The target was a DUF3553 domain-containing protein from a Deltaproteobacteria bacterium. Its binding site centered on an acidic stretch running from a short helix through a strand and into a loop near the C-terminus.

Target sequence: MLDRSLGGIRCLTVRRIAHHGGYLPGKLGGTIRYTTENLGRTLVRVDFDSGESLMVLPDDVILDADPEHNVGDGA

The binder was an antibody Fv, which started as: VH: QVQLVQSGAEVKKPGSSVKVSCKASGGTFTDYRYHWVRQAPGQGLEWIGRIVPENGKTNYNQKFKGRATITADKSTSTAYMELSSLRSEDTAVYYCARGKYSTPTYLHYWGQGTLVTVSS VL: QIQLTQSPSSLSASVGDRVTITCSASSSVRLMYWYQQKPGKAPKAWIYYTPLLESGVPSRFSGSGSGTDYTLTISSLQPEDFATYYCQQYSSGLRTFGGGTKVEIK

Residues were numbered sequentially along each chain, without an antibody numbering scheme. All structures and binding effects were computed, not measured. Each step was compared with the current lead, the best design up to that point, beginning with the starting Fv.

The first step combined heavy-chain R33Y and Y101T. R33, in CDR-H1, had rested against target H69, and Y101, in CDR-H3, against target V14. The change was predicted to be neutral for binding and was not kept. Y33 touched target D66 and H69, T101 only grazed the target, and light-chain R95 gained a salt bridge to target D66. The new contacts may have offset the lost one.

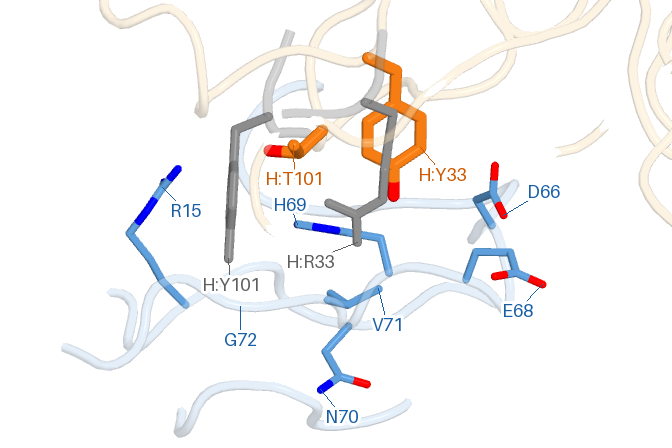
Heavy-chain R33Y and Y101T near target D66, E68 and H69, with old side chains in gray, new ones in orange and target residues in blue. Throughout, dashed lines are the polar contacts of just the one model drawn; some don't hold up in repeat predictions, and the text doesn't count them.

Step two paired heavy-chain R50K with light-chain L52Y. R50, in CDR-H2, had formed a salt bridge with target D66 and touched target E68, while L52, in CDR-L2, lay against target P58. Predicted binding deteriorated sharply versus the current lead, and the pair was dropped. The variant could not be placed reliably on the target. Lysine's shorter reach or tyrosine's bulk might have been responsible.

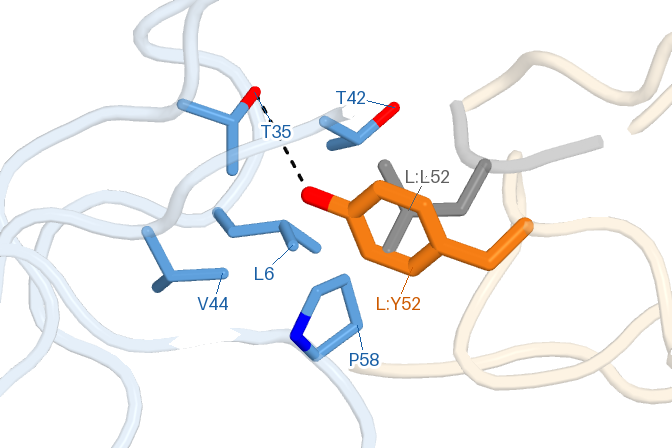
Light-chain L52Y near target L6, T42 and P58.

Step three made light-chain Y33F in CDR-L1 and Y49R in CDR-L2. Y33 had hydrogen-bonded to target D64, and Y49 had lain against target L63 and bonded to its backbone. The computed result was a large loss of binding relative to the current lead, which stayed in place. No dependable bound structure emerged. Removing both tyrosine hydroxyls may have loosened the hold on this stretch, though neither replacement was tested alone.

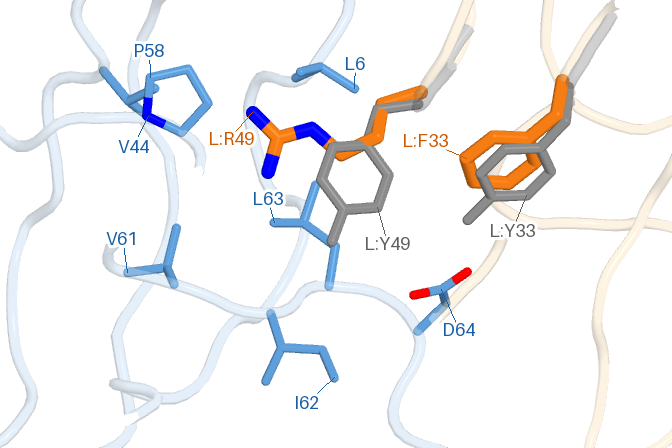
Light-chain Y49R and Y33F, overlaid on the earlier design's pose, near target I62, L63 and D64.

Step four tried heavy-chain T105Y in CDR-H3, where threonine had hydrogen-bonded to target D64 and touched target D66. According to the prediction, the binder became no better or worse at holding the target, so the current lead remained. The pose shifted, and the ring met target I62, D64 and A75. Other contacts formed with target A75 and D64 while those with target H69 and E68 were lost, which suggested an even trade.

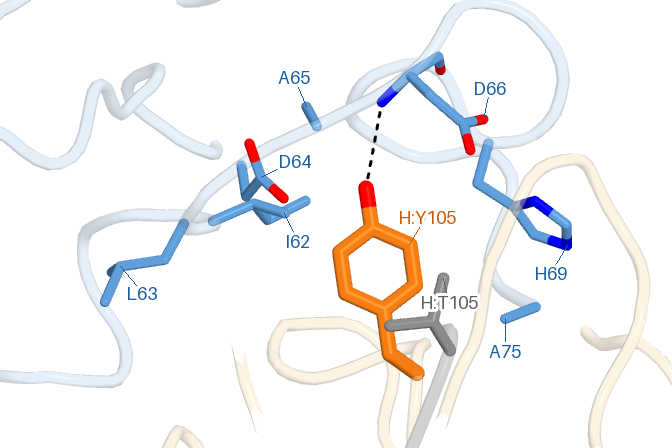
Heavy-chain T105Y near target I62, D64 and A75.

Step five made heavy-chain T30H, at a CDR-H1 position with no lasting target contact. It appeared to have no effect on predicted binding and was set aside. Histidine made no stable contact either, probably because the position lay too far from the target.

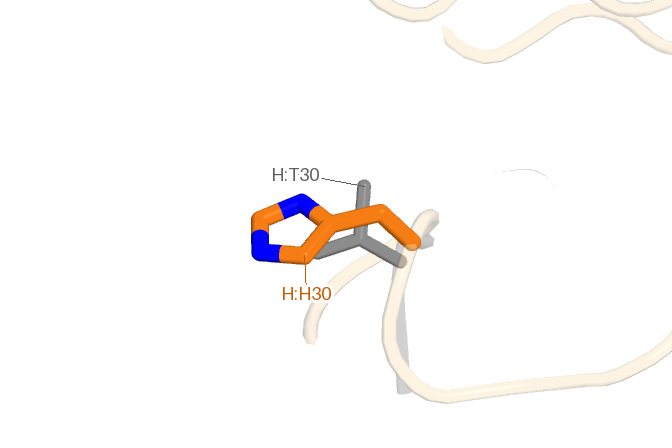
Heavy-chain T30H, with no target residue close enough to be drawn.

Step six combined heavy-chain R50Q with light-chain Y33F. The arginine had paired with target D66, and the tyrosine had bonded to target D64. The change was predicted to hurt binding and was rejected. The pose was too uncertain to read contacts from. Glutamine lacks arginine's charge and phenylalanine lacks tyrosine's hydroxyl, so both aspartates plausibly lost a partner.

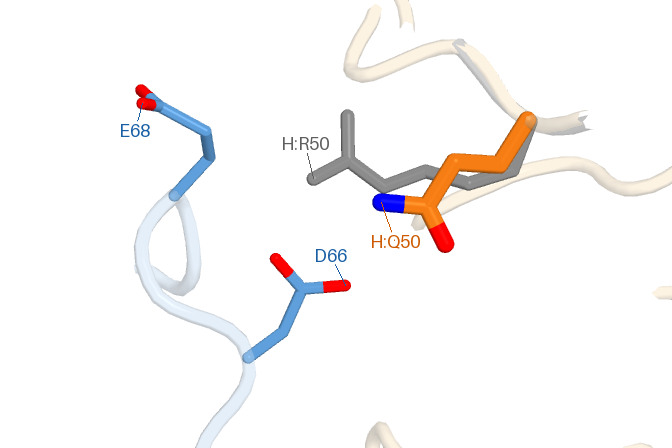
Heavy-chain R50Q, overlaid on the earlier design's pose, near target D66 and E68.

Step seven joined heavy-chain R33Y to light-chain L31Y. R33 had touched target H69, and L31, in CDR-L1, had sat against target L63 and D64. Modelled binding fell below that of the current lead, and neither replacement was kept. No trustworthy pose was available to explain this. Because R33Y had been tolerated in step one, crowding by Y31 was a reasonable suspicion, but an unproven one.

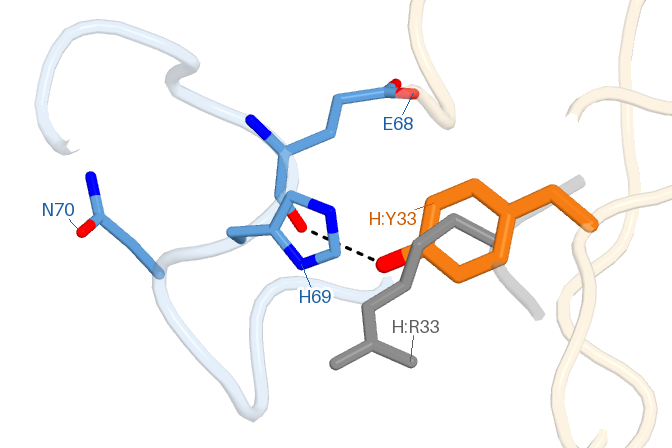
Heavy-chain R33Y near target E68, H69 and N70.

Step eight made heavy-chain S102R and light-chain Y49L. S102, in CDR-H3, had hydrogen-bonded to target D59, and Y49 to the backbone of target L63. The prediction showed a large loss relative to the current lead, and the pair was discarded. The binding geometry was unresolved. Leucine's side chain could not supply the tyrosine's hydrogen bond, a possible cause shared with step three, although arginine may also have been too large for the serine's place.

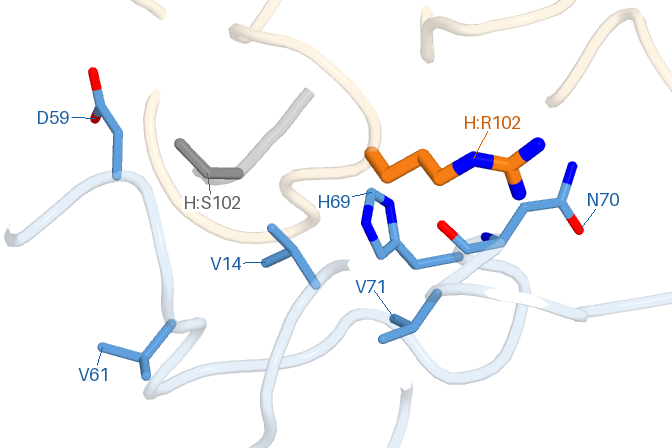
Heavy-chain S102R, overlaid on the earlier design's pose, near target V14, D59 and V61.

Step nine tried heavy-chain T103R, at a CDR-H3 position that had made no consistent contact. According to the prediction, it made the binder better at holding the target, and the variant became the current lead. R103 formed a salt bridge with target D59 in the short helix. The gain belonged to this single replacement, most likely because a long, positive side chain reached a carboxylate that threonine could not.

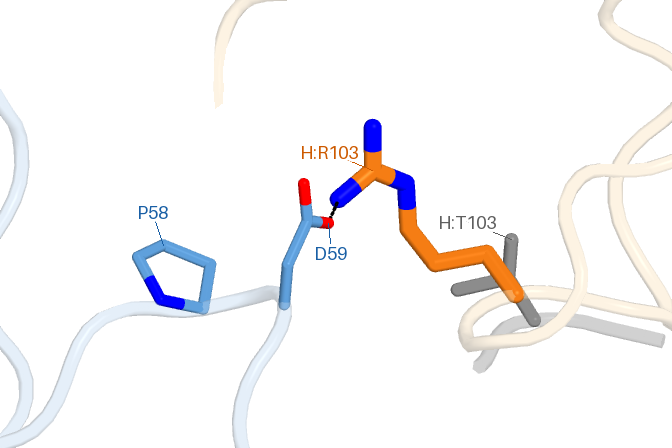
Heavy-chain T103R near target P58 and D59.

Step ten combined heavy-chain T105Y with light-chain R30K in CDR-L1. In the current lead, T105 had bonded to target D64, and R30 to the backbone of target R10 and L63. The pair appeared to improve modelled binding and was carried forward. In a shifted pose, Y105 lay against target I62 and A65 and bonded to the backbone of target D66. K30 touched target I9 and formed a salt bridge with target D64, which lost its bond to light-chain Y33. Since T105Y alone had been neutral earlier, the gain may have come from K30, from the pairing, or from the presence of heavy-chain R103.

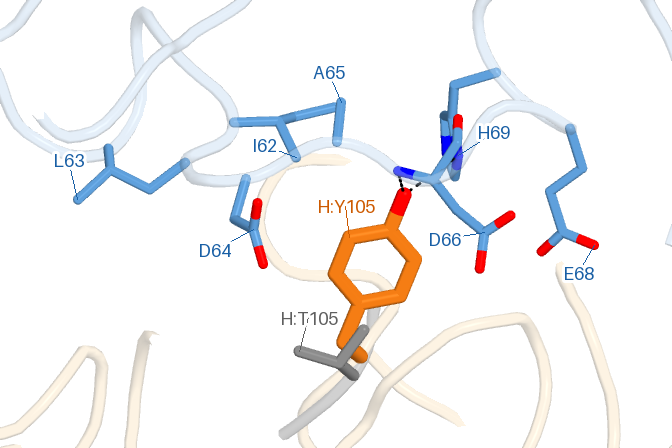
Heavy-chain T105Y near target I62, A65 and D66.

Step eleven made light-chain P51K in CDR-L2 and Y90K in CDR-L3. P51 had touched target L6, and Y90 had hydrogen-bonded to target D66. The change was predicted to help binding, and both lysines joined the current lead. K51 retained the contact with target L6 and added a salt bridge to target D3 and a hydrogen bond to target T35. K90 formed salt bridges with target D64 and D66 and bonded to the former's backbone. Better charge matching probably explained the gain, though each lysine's share was unknown.

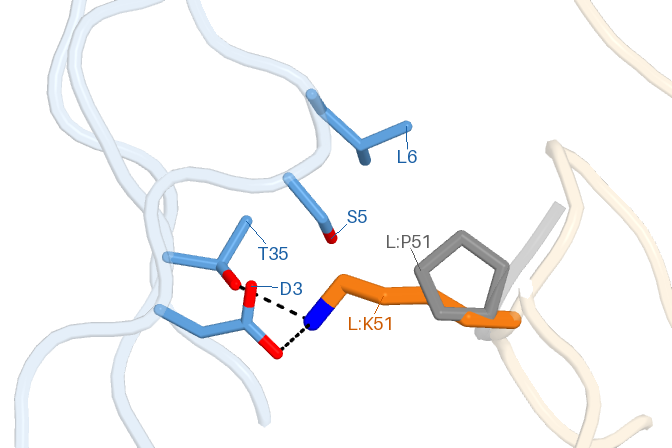
Light-chain P51K near target D3, L6 and T35.

Step twelve paired heavy-chain Y101R with light-chain Y48N. Y101 had rested on target V14, while Y48, a framework residue, had only brushed target P58. Computed binding deteriorated greatly versus the current lead, and the pair was dropped. R101 still touched target V14, and N48 had no stable contact. Light-chain K30 gained a salt bridge to target D64, but heavy-chain Y105 lost its hold on target A65 and D66. One or both replacements may have disturbed how CDR-H3 sat.

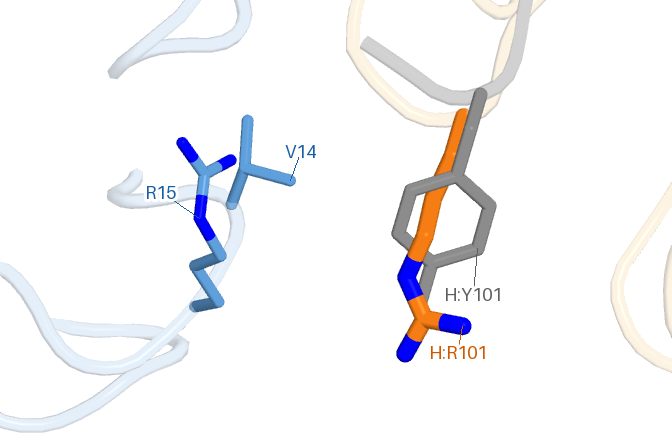
Heavy-chain Y101R near target V14 and R15.

Step thirteen made heavy-chain Y106L in CDR-H3 and light-chain R95W in CDR-L3. Y106 had no persistent target contact, and R95 had just skimmed target D66. The result was a predicted gain in binding over the current lead, and both were kept. Neither new residue engaged the target steadily, so their own contacts did not explain it. Heavy-chain R50 gained a salt bridge with target E68, hinting at an indirect effect on loop positions.

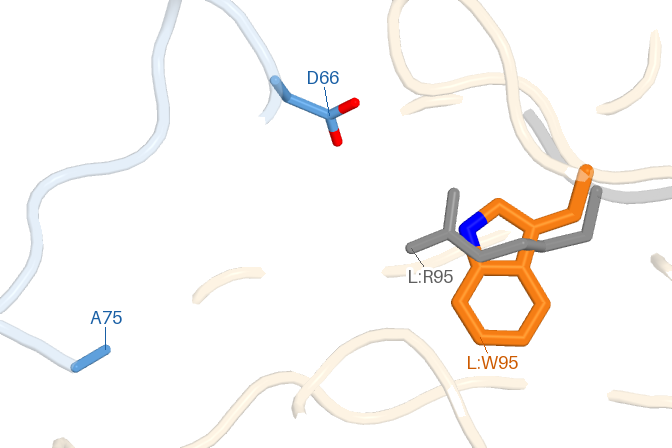
Light-chain R95W near target D66 and A75.

Step fourteen tried heavy-chain K57N and S102F. K57, in CDR-H2, had scarcely reached target E68, while S102 had touched target V14 and bonded to target D59. The prediction left the binder no better or worse at holding the target, and the pair was not adopted. N57 made no lasting contact, and F102 lay against target V14 and D59 without the hydrogen bond. The ring's larger surface may have compensated, suggesting that bulk alone was no obstacle here.

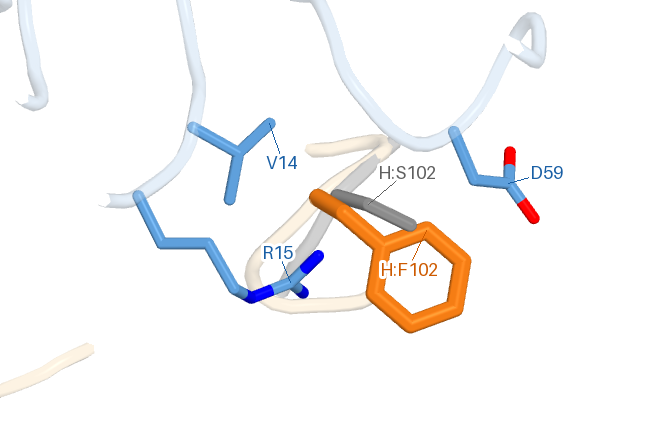
Heavy-chain S102F near target V14, R15 and D59.

Step fifteen made heavy-chain R33H and Y101I. R33 had touched and hydrogen-bonded to target H69, and Y101 had contacted target V14. The pair appeared to have no effect on computed binding, and the current lead stood. Both new side chains made only glancing contacts, and heavy-chain R50 lost its salt bridge to target E68. These interactions apparently contributed little in this design.

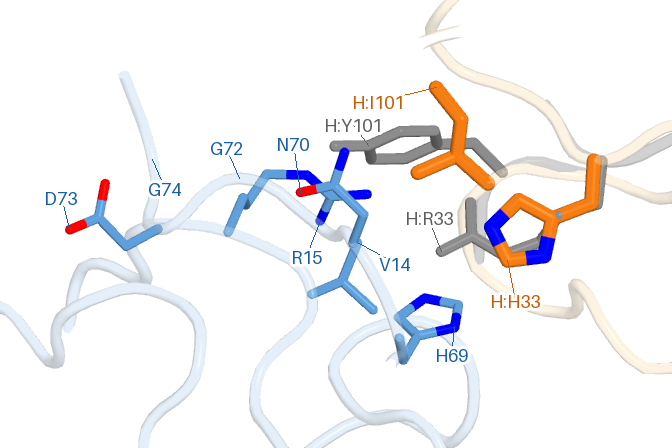
Heavy-chain Y101I and R33H near target V14, H69 and N70.

Step sixteen combined heavy-chain R103Y and Y105N. R103 had paired with target D59, while Y105 had covered target I62, A65 and D66 and bonded to target H69 and the D66 backbone. The change was predicted to hurt binding severely and was rejected. Y103 offered target D59 a hydrogen bond in place of the salt bridge, N105 hardly reached target L63 and D64, and heavy-chain S102 lost contact with target D59. Giving up both a charge pair and broad aromatic packing was the likely cause.

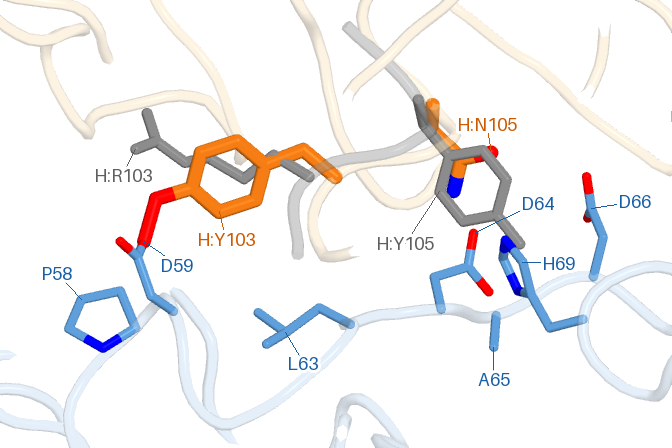
Heavy-chain Y105N and R103Y near target D59, D64 and D66.

The best design overall came from step thirteen. It carried heavy-chain T103R, T105Y and Y106L with light-chain R30K, P51K, Y90K and R95W. It was predicted to bind far better than the start, with a confidently modelled interface.

Its sequence was: VH: QVQLVQSGAEVKKPGSSVKVSCKASGGTFTDYRYHWVRQAPGQGLEWIGRIVPENGKTNYNQKFKGRATITADKSTSTAYMELSSLRSEDTAVYYCARGKYSRPYLLHYWGQGTLVTVSS VL: QIQLTQSPSSLSASVGDRVTITCSASSSVKLMYWYQQKPGKAPKAWIYYTKLLESGVPSRFSGSGSGTDYTLTISSLQPEDFATYYCQQKSSGLWTFGGGTKVEIK

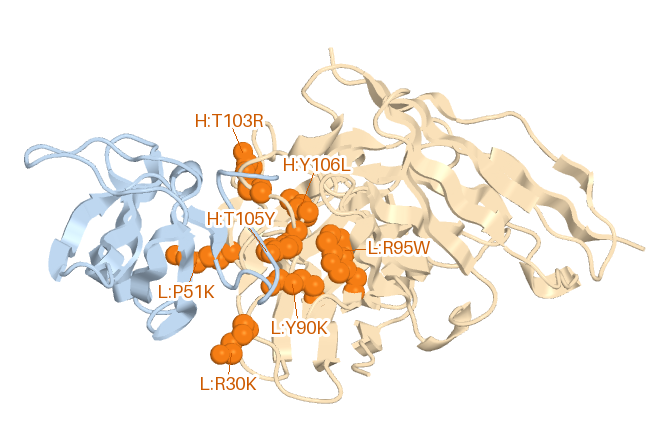
The whole final complex, with the target in pale blue, the binder in pale orange and side chains that differ from the start as orange spheres.

Above all, the predictions favored positive side chains within reach of the target's aspartates: heavy-chain R103 at target D59, light-chain K51 at target D3, and light-chain K90 at target D64 and D66, with light-chain K30 nearby. Only R103 showed its benefit in isolation. They also favored tyrosines at heavy-chain 105 and light-chain 49, which combined packing against target I62 and L63 with hydrogen bonds to the target backbone. Leucines at light-chain 31 and 52 supplied further nonpolar contact. Heavy-chain 33 and 101 were more permissive, although added charge was no general remedy: variants with arginine at heavy-chain 101 or 102 fared far worse.

The predictions argued against removing heavy-chain R103 and Y105 together, replacing heavy-chain R50 or light-chain Y33, Y48 or Y49, and enlarging light-chain L31 or L52 to tyrosine. Each of these cautions rested on paired replacements, so no single position could take the blame.